Client: The target is Sigma-24 (FecI-like), from Chlorobiaceae.

Target sequence: MTTIKKSPIDLLDDIYSLAYWMTGSEKATSELVNMTYVNADMRSEETAILKTFRECYIDRYGQETDFCIDSIDCKPERNLMAVLRQWAADIKLSVLLNEISGLKHAEISEIIGKPVETIRTWLFLGRKLLVSDMLLKVSA

Starting minibinder sequence: RILSLAEKREFPRQFREINAPNKRELQRVVDAIDASGSEAERAALRRQAQRILRRIEREFRRHARRFEAQ

Consultant: Every structure and binding effect we discuss is a model's prediction, and none should be taken as an experimental result.

Client: The first round puts F60V into the binder's second helix. How does it fare?

Consultant: Predicted binding is far weaker, so the starting design remains the parent sequence. The binder's F60 rests against Y16, Y20 and T29 of the target, whereas the valine variant cannot be placed on the target with confidence. Valine is much shorter and has no ring, so it probably cannot fill the space beside the two tyrosines.

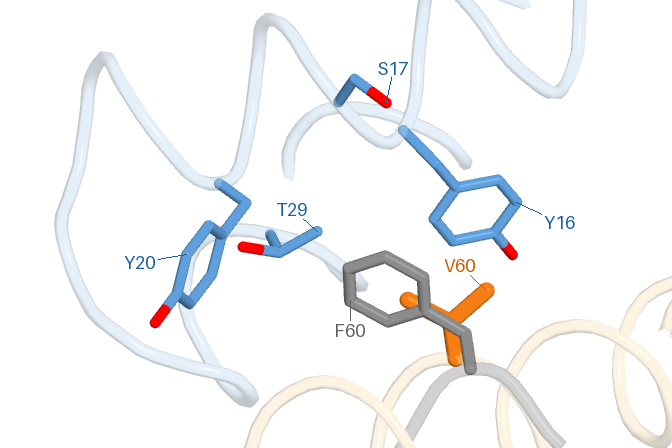
F60V is shown with the old side chain in gray, the new one in orange, and target residues Y16, S17, Y20 and T29 in blue. The close-ups each come from a single predicted structure, whose polar contacts are dashed; the text follows the consensus of the predictions, so the two can differ.

Client: What about L3F, in the loop before the binder's first helix?

Consultant: Predicted binding is improved, and L3F becomes part of the parent sequence. Leucine and phenylalanine both lie against the target's W21, so the partner stays the same. A broad aromatic ring may simply cover the tryptophan better than a branched side chain does.

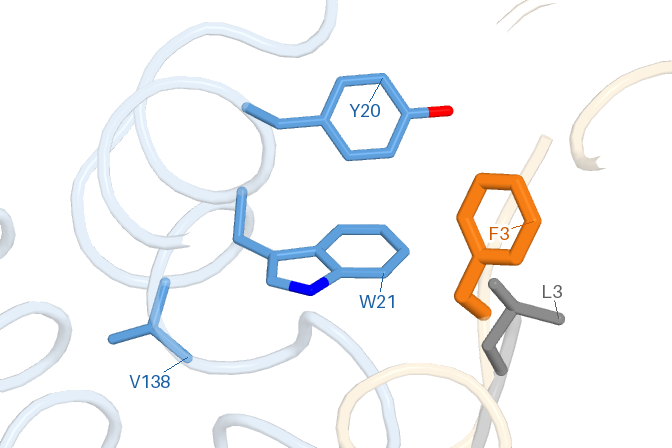
L3F is shown with target residues Y20, W21 and V138.

Client: What happens with K23G in the first helix?

Consultant: It is predicted to be strongly deleterious and is dropped. The binder's K23 lies along the target's I9 and D13 and forms a salt bridge with that aspartate. Glycine only grazes I9, and the binder's V30 loses its own contact with I9 as well. The cost could come from lost packing, lost charge or glycine's tendency to loosen a helix, and this round cannot separate them.

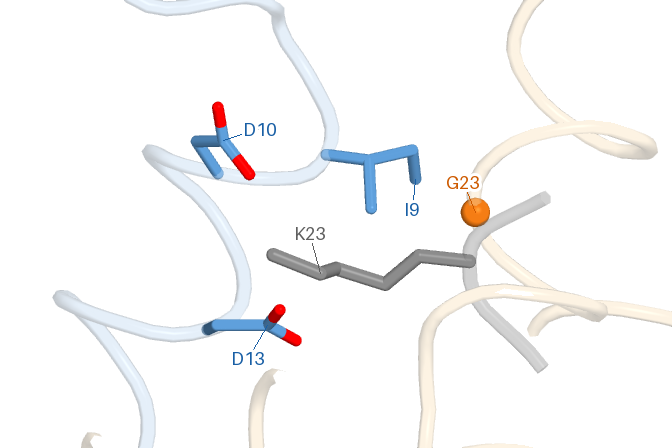
K23G is shown with target residues I9, D10 and D13.

Client: And I56M in the second helix?

Consultant: Predicted binding is about unchanged, so the parent sequence keeps I56. Isoleucine touches both L12 and Y16 of the target, while methionine retains only L12. The tyrosine contact from this position seems dispensable, at least while a hydrophobic side chain remains.

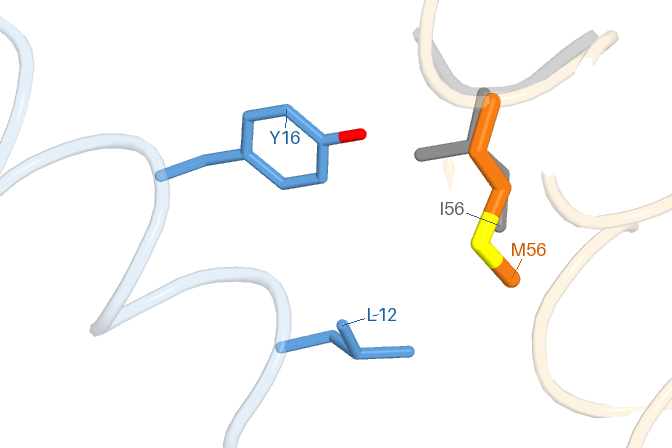
I56M is shown with target residues L12 and Y16.

Client: How does L53M do, a turn earlier in that helix?

Consultant: This mutation is predicted to be neutral and is not kept. The binder's L53 hardly reaches the target's L12, and the longer methionine settles against it. That closer contact brings no evident advantage.

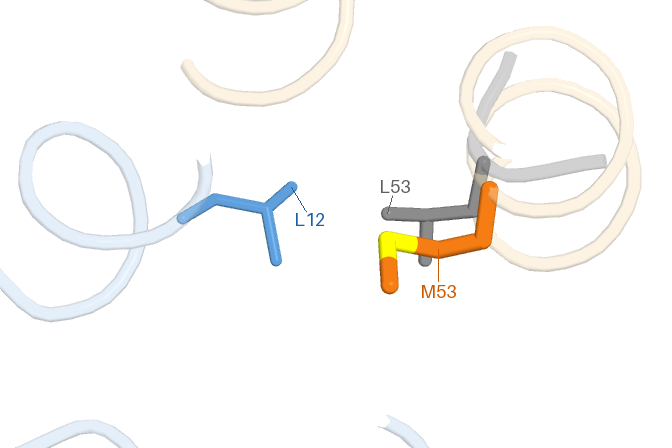
L53M is shown with the target's L12.

Client: What does L53F do at the same position?

Consultant: It is about level with the parent sequence by the score, so L53 stays. Phenylalanine also makes fuller contact with the target's L12, and elsewhere the binder's R9 comes against the target's I100. Both replacements suggest that extra hydrophobic contact from position 53 adds little.

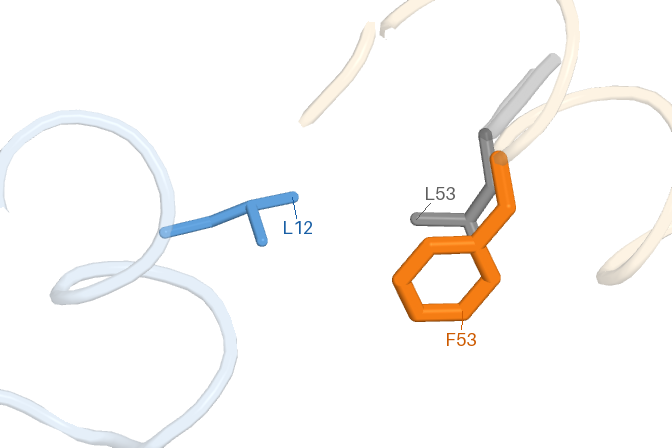
L53F is shown with the target's L12.

Client: The next round is P12A, in the binder's first helix. What is the outcome?

Consultant: Predicted binding is stronger, and P12A joins L3F in the parent sequence. Proline touches the target's S17 and I100, while alanine keeps only I100. Elsewhere, the binder's L5 gains contact with the target's V95, and its K23 now meets the target's D10 and hydrogen bonds to that residue's backbone. The binder's K8 loses a backbone hydrogen bond to the target's W21, and its N19 loses a hydrogen bond to the target's D13.

Proline lacks the amide hydrogen needed for regular helical bonding, whereas alanine suits a helix well. A more regular helix may sit better on the target, though no single shifted contact can be given the credit.

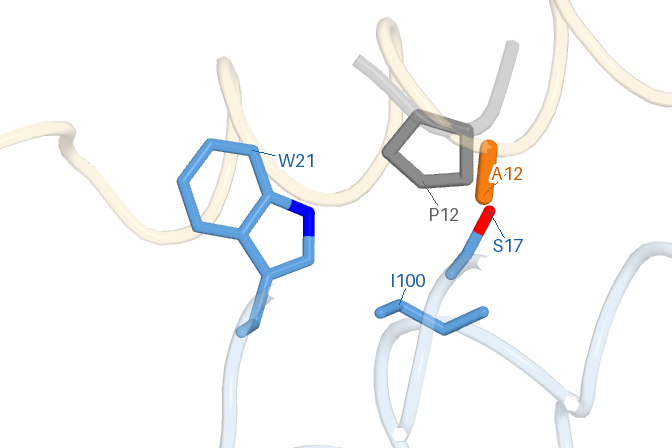
P12A is shown with target residues S17, W21 and I100.

Client: What about Q27S, farther along the first helix?

Consultant: Predicted binding is essentially unchanged, and Q27 is retained. Glutamine leans on the target's I9, which the shorter serine only brushes. The binder's L26 and V30 also cover I9, which may make the loss easy to absorb.

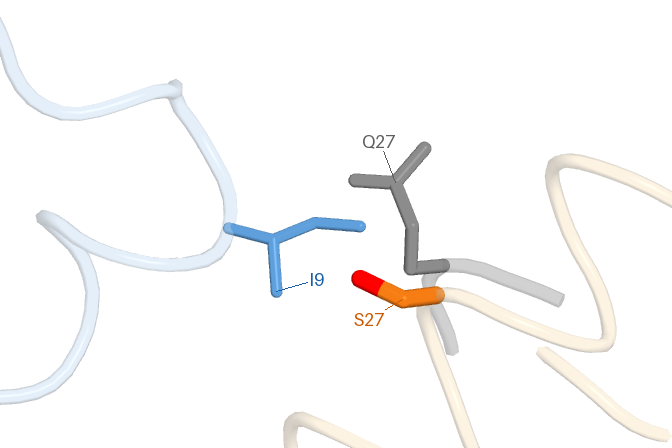
Q27S is shown with the target's I9.

Client: How does A40E in the second helix compare?

Consultant: It is predicted to be harmless, but is not carried forward. Neither alanine nor glutamate makes a lasting contact with the target, so the added charge presumably has little there to attract or repel.

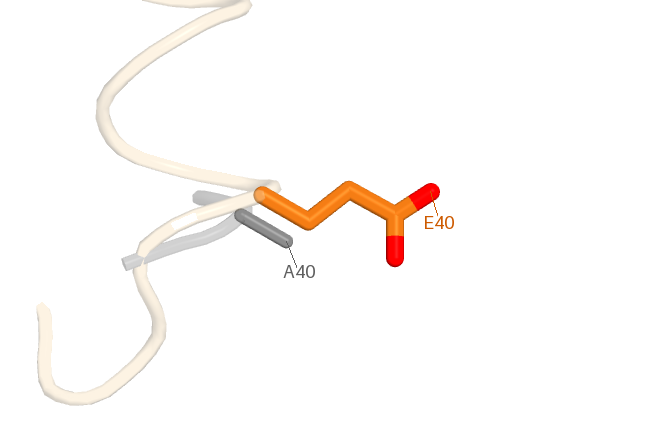
A40E is shown with no target residue near enough to draw.

Client: Back at binder position 60, what does F60I do?

Consultant: Predicted binding is reduced, so the parent sequence keeps F60. Isoleucine holds on to the target's Y16 but gives up Y20 and T29. The hydrogen bond from the binder's N19 to the target's D13 returns, without making up the difference. Taken with F60V, this suggests that hydrophobicity alone is insufficient and that the site favors the reach and flat shape of the ring.

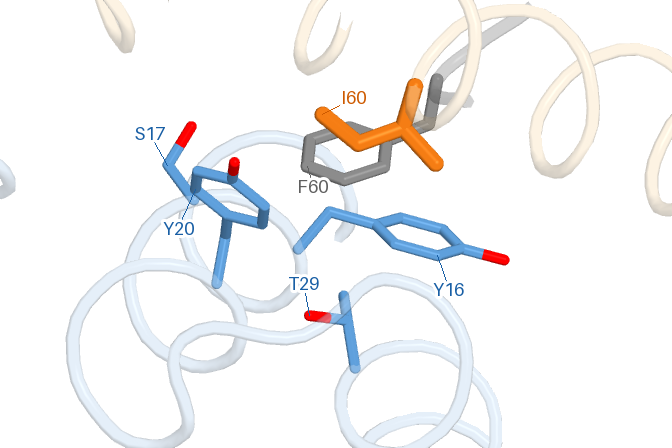
F60I is shown with target residues Y16, S17, Y20 and T29.

Client: And E59D, right beside it?

Consultant: The mutation is predicted to be neutral, and E59 stays. Neither acid engages the target consistently, and shortening the side chain preserves its charge, so the interface probably sees little difference.

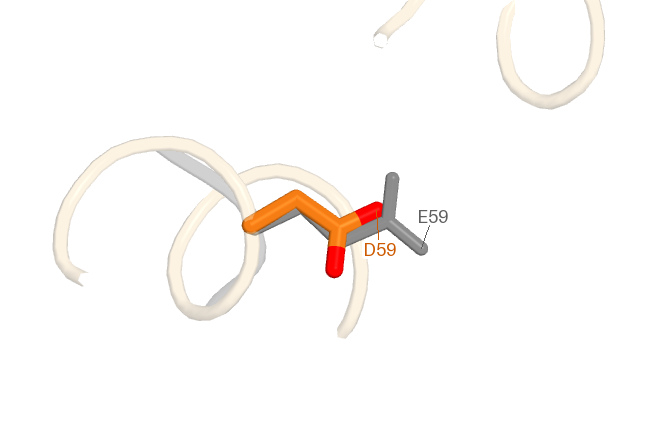
E59D is shown with no target residue near enough to draw.

Client: What comes of E57A, also in the second helix?

Consultant: Predicted binding stays about the same, as does the parent sequence. The binder's E57 hydrogen bonds to the target's S30, while alanine loses that bond and just skims the target's Y16. A surface hydrogen bond competes with water, which may be why this one appears to be worth little.

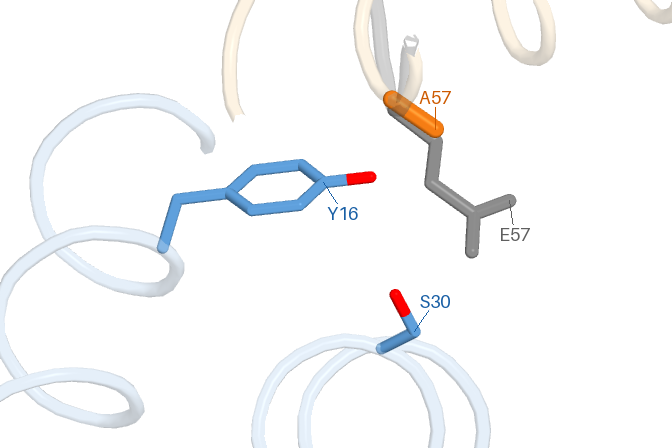
E57A is shown with target residues Y16 and S30.

Client: How about I2E, in the binder's opening loop?

Consultant: It is neither superior nor inferior by the score to any clear degree, and is not adopted. Isoleucine rests against the target's D133, and glutamate puts a negative charge near that aspartate. Like charges repel, but both residues are in loops and may have room to adjust.

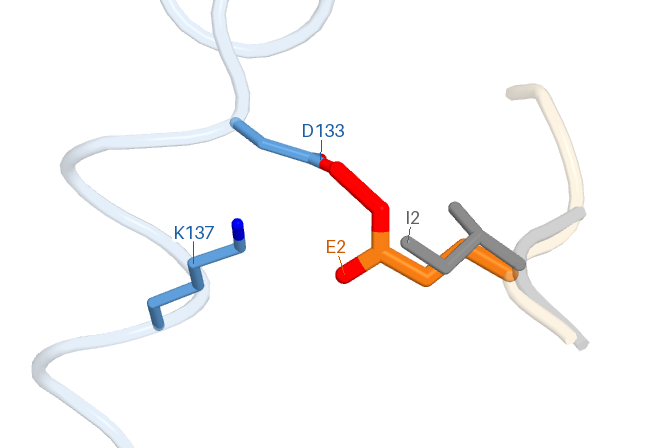
I2E is shown with target residues D133 and K137.

Client: This round returns to binder position 23 with K23L. How does it go?

Consultant: Predicted binding is roughly unchanged, so K23 remains. Leucine gives up the salt bridge to the target's D13 and the hydrogen bond to the backbone of D10. It still fits against the target's I9, D10 and D13 and adds L12, while the binder's N19 regains its hydrogen bond to D13.

The positive charge therefore looks replaceable. The large predicted loss with glycine more likely reflects missing bulk or a less stable helix, although leucine's new contacts may also be compensating for the salt bridge.

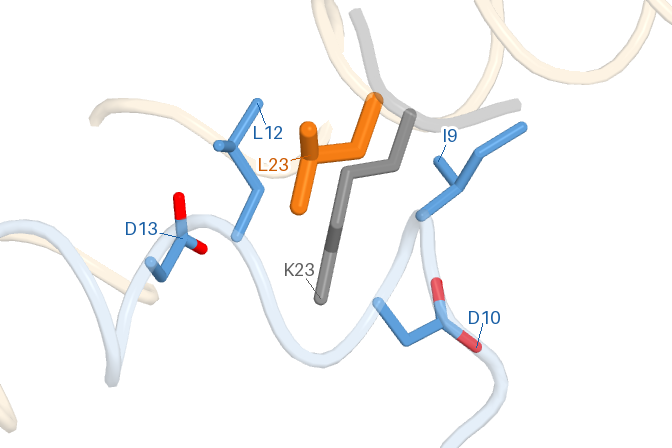
K23L is shown with target residues I9, D10, L12 and D13.

Client: What about E68V, near the end of the second helix?

Consultant: It is predicted to be harmless, with no gain to carry forward. The binder's E68 hydrogen bonds to the target's Y20. Valine's side chain cannot make that bond and scarcely meets the tyrosine, so the bond seems to contribute little.

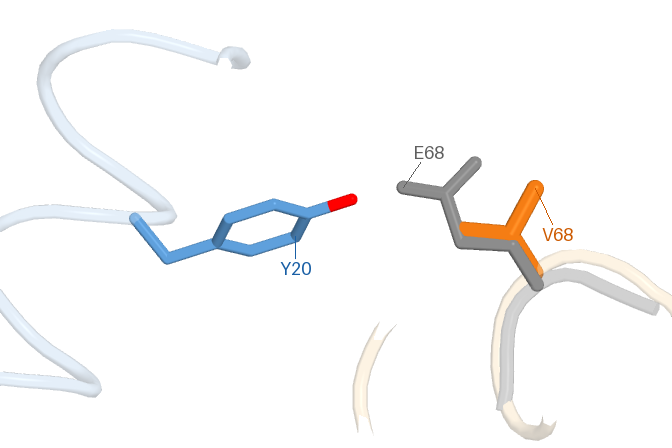
E68V is shown with the target's Y20.

Client: How does R9Y in the first helix turn out?

Consultant: Predicted binding is much the same, and the parent sequence keeps R9. Arginine both lies against the target's E99 and forms a salt bridge with it. Tyrosine preserves the contact without the charge pair, which suggests that another large side chain can serve here.

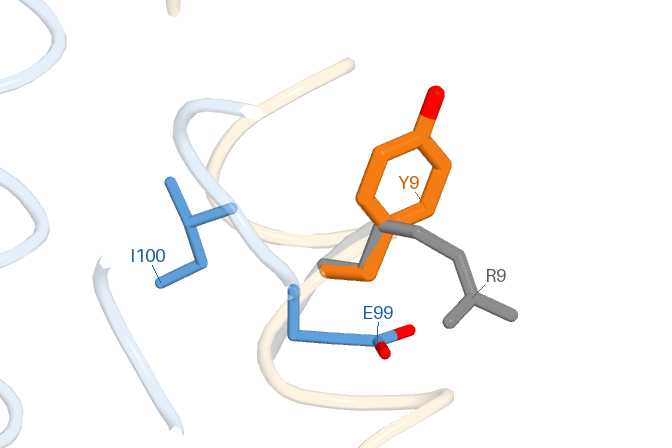
R9Y is shown with target residues E99 and I100.

Client: And E68D, back in the second helix?

Consultant: This mutation is predicted to be neutral and is left out. Aspartate is shorter than glutamate but still hydrogen bonds to the target's Y20. Keeping the bond with aspartate and losing it with valine come out alike, so the position appears tolerant.

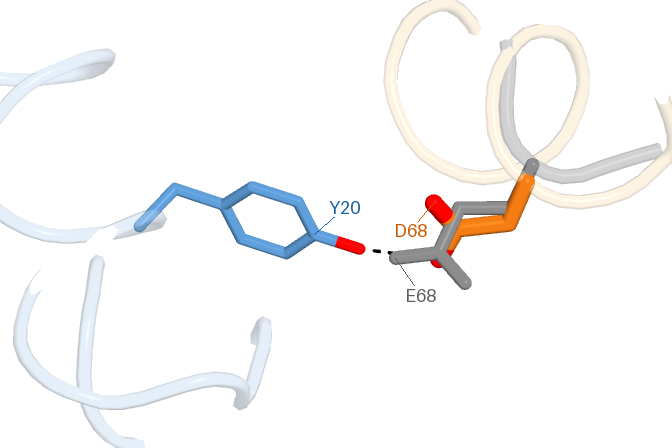
E68D is shown with the target's Y20.

Client: Which design is best overall?

Consultant: It is the one carrying L3F and P12A. It is far superior to the starting design by the score, and its interface is predicted with confidence.

Final sequence: RIFSLAEKREFARQFREINAPNKRELQRVVDAIDASGSEAERAALRRQAQRILRRIEREFRRHARRFEAQ

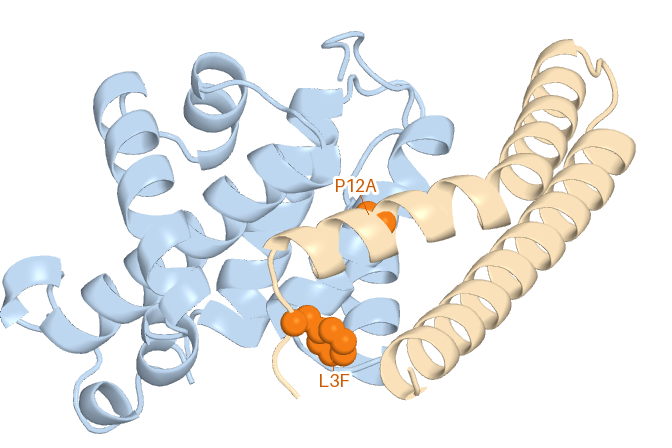
The whole final complex is shown with the target in pale blue, the binder in pale orange, and the side chains from L3F and P12A as orange spheres.

Client: So what does this target want from a binder?

Consultant: The predictions favor aromatic rings against the target's own aromatic residues. Phenylalanine at binder position 60 spans the target's Y16, Y20 and T29, and phenylalanine at position 3 does better than leucine against the target's W21. In the first helix, they favor alanine over proline at position 12, beside the target's I100. Position 23 does best with a substantial side chain over the target's I9 and D13, and lysine and leucine serve about equally.

The modelled interface also includes the binder's F11 against the target's Y20 and W21, its F15 against D13 and Y16, and salt bridges from its R16 and R65 to the target's D14 and E26, respectively. No round varies these, so their importance is untested.

Binder positions 2, 9, 27, 40, 53, 56, 57, 59 and 68 tolerate the single mutations tried, without a clear predicted gain. What the predictions disfavor is a smaller, branched side chain at 60, glycine at 23 and proline at 12.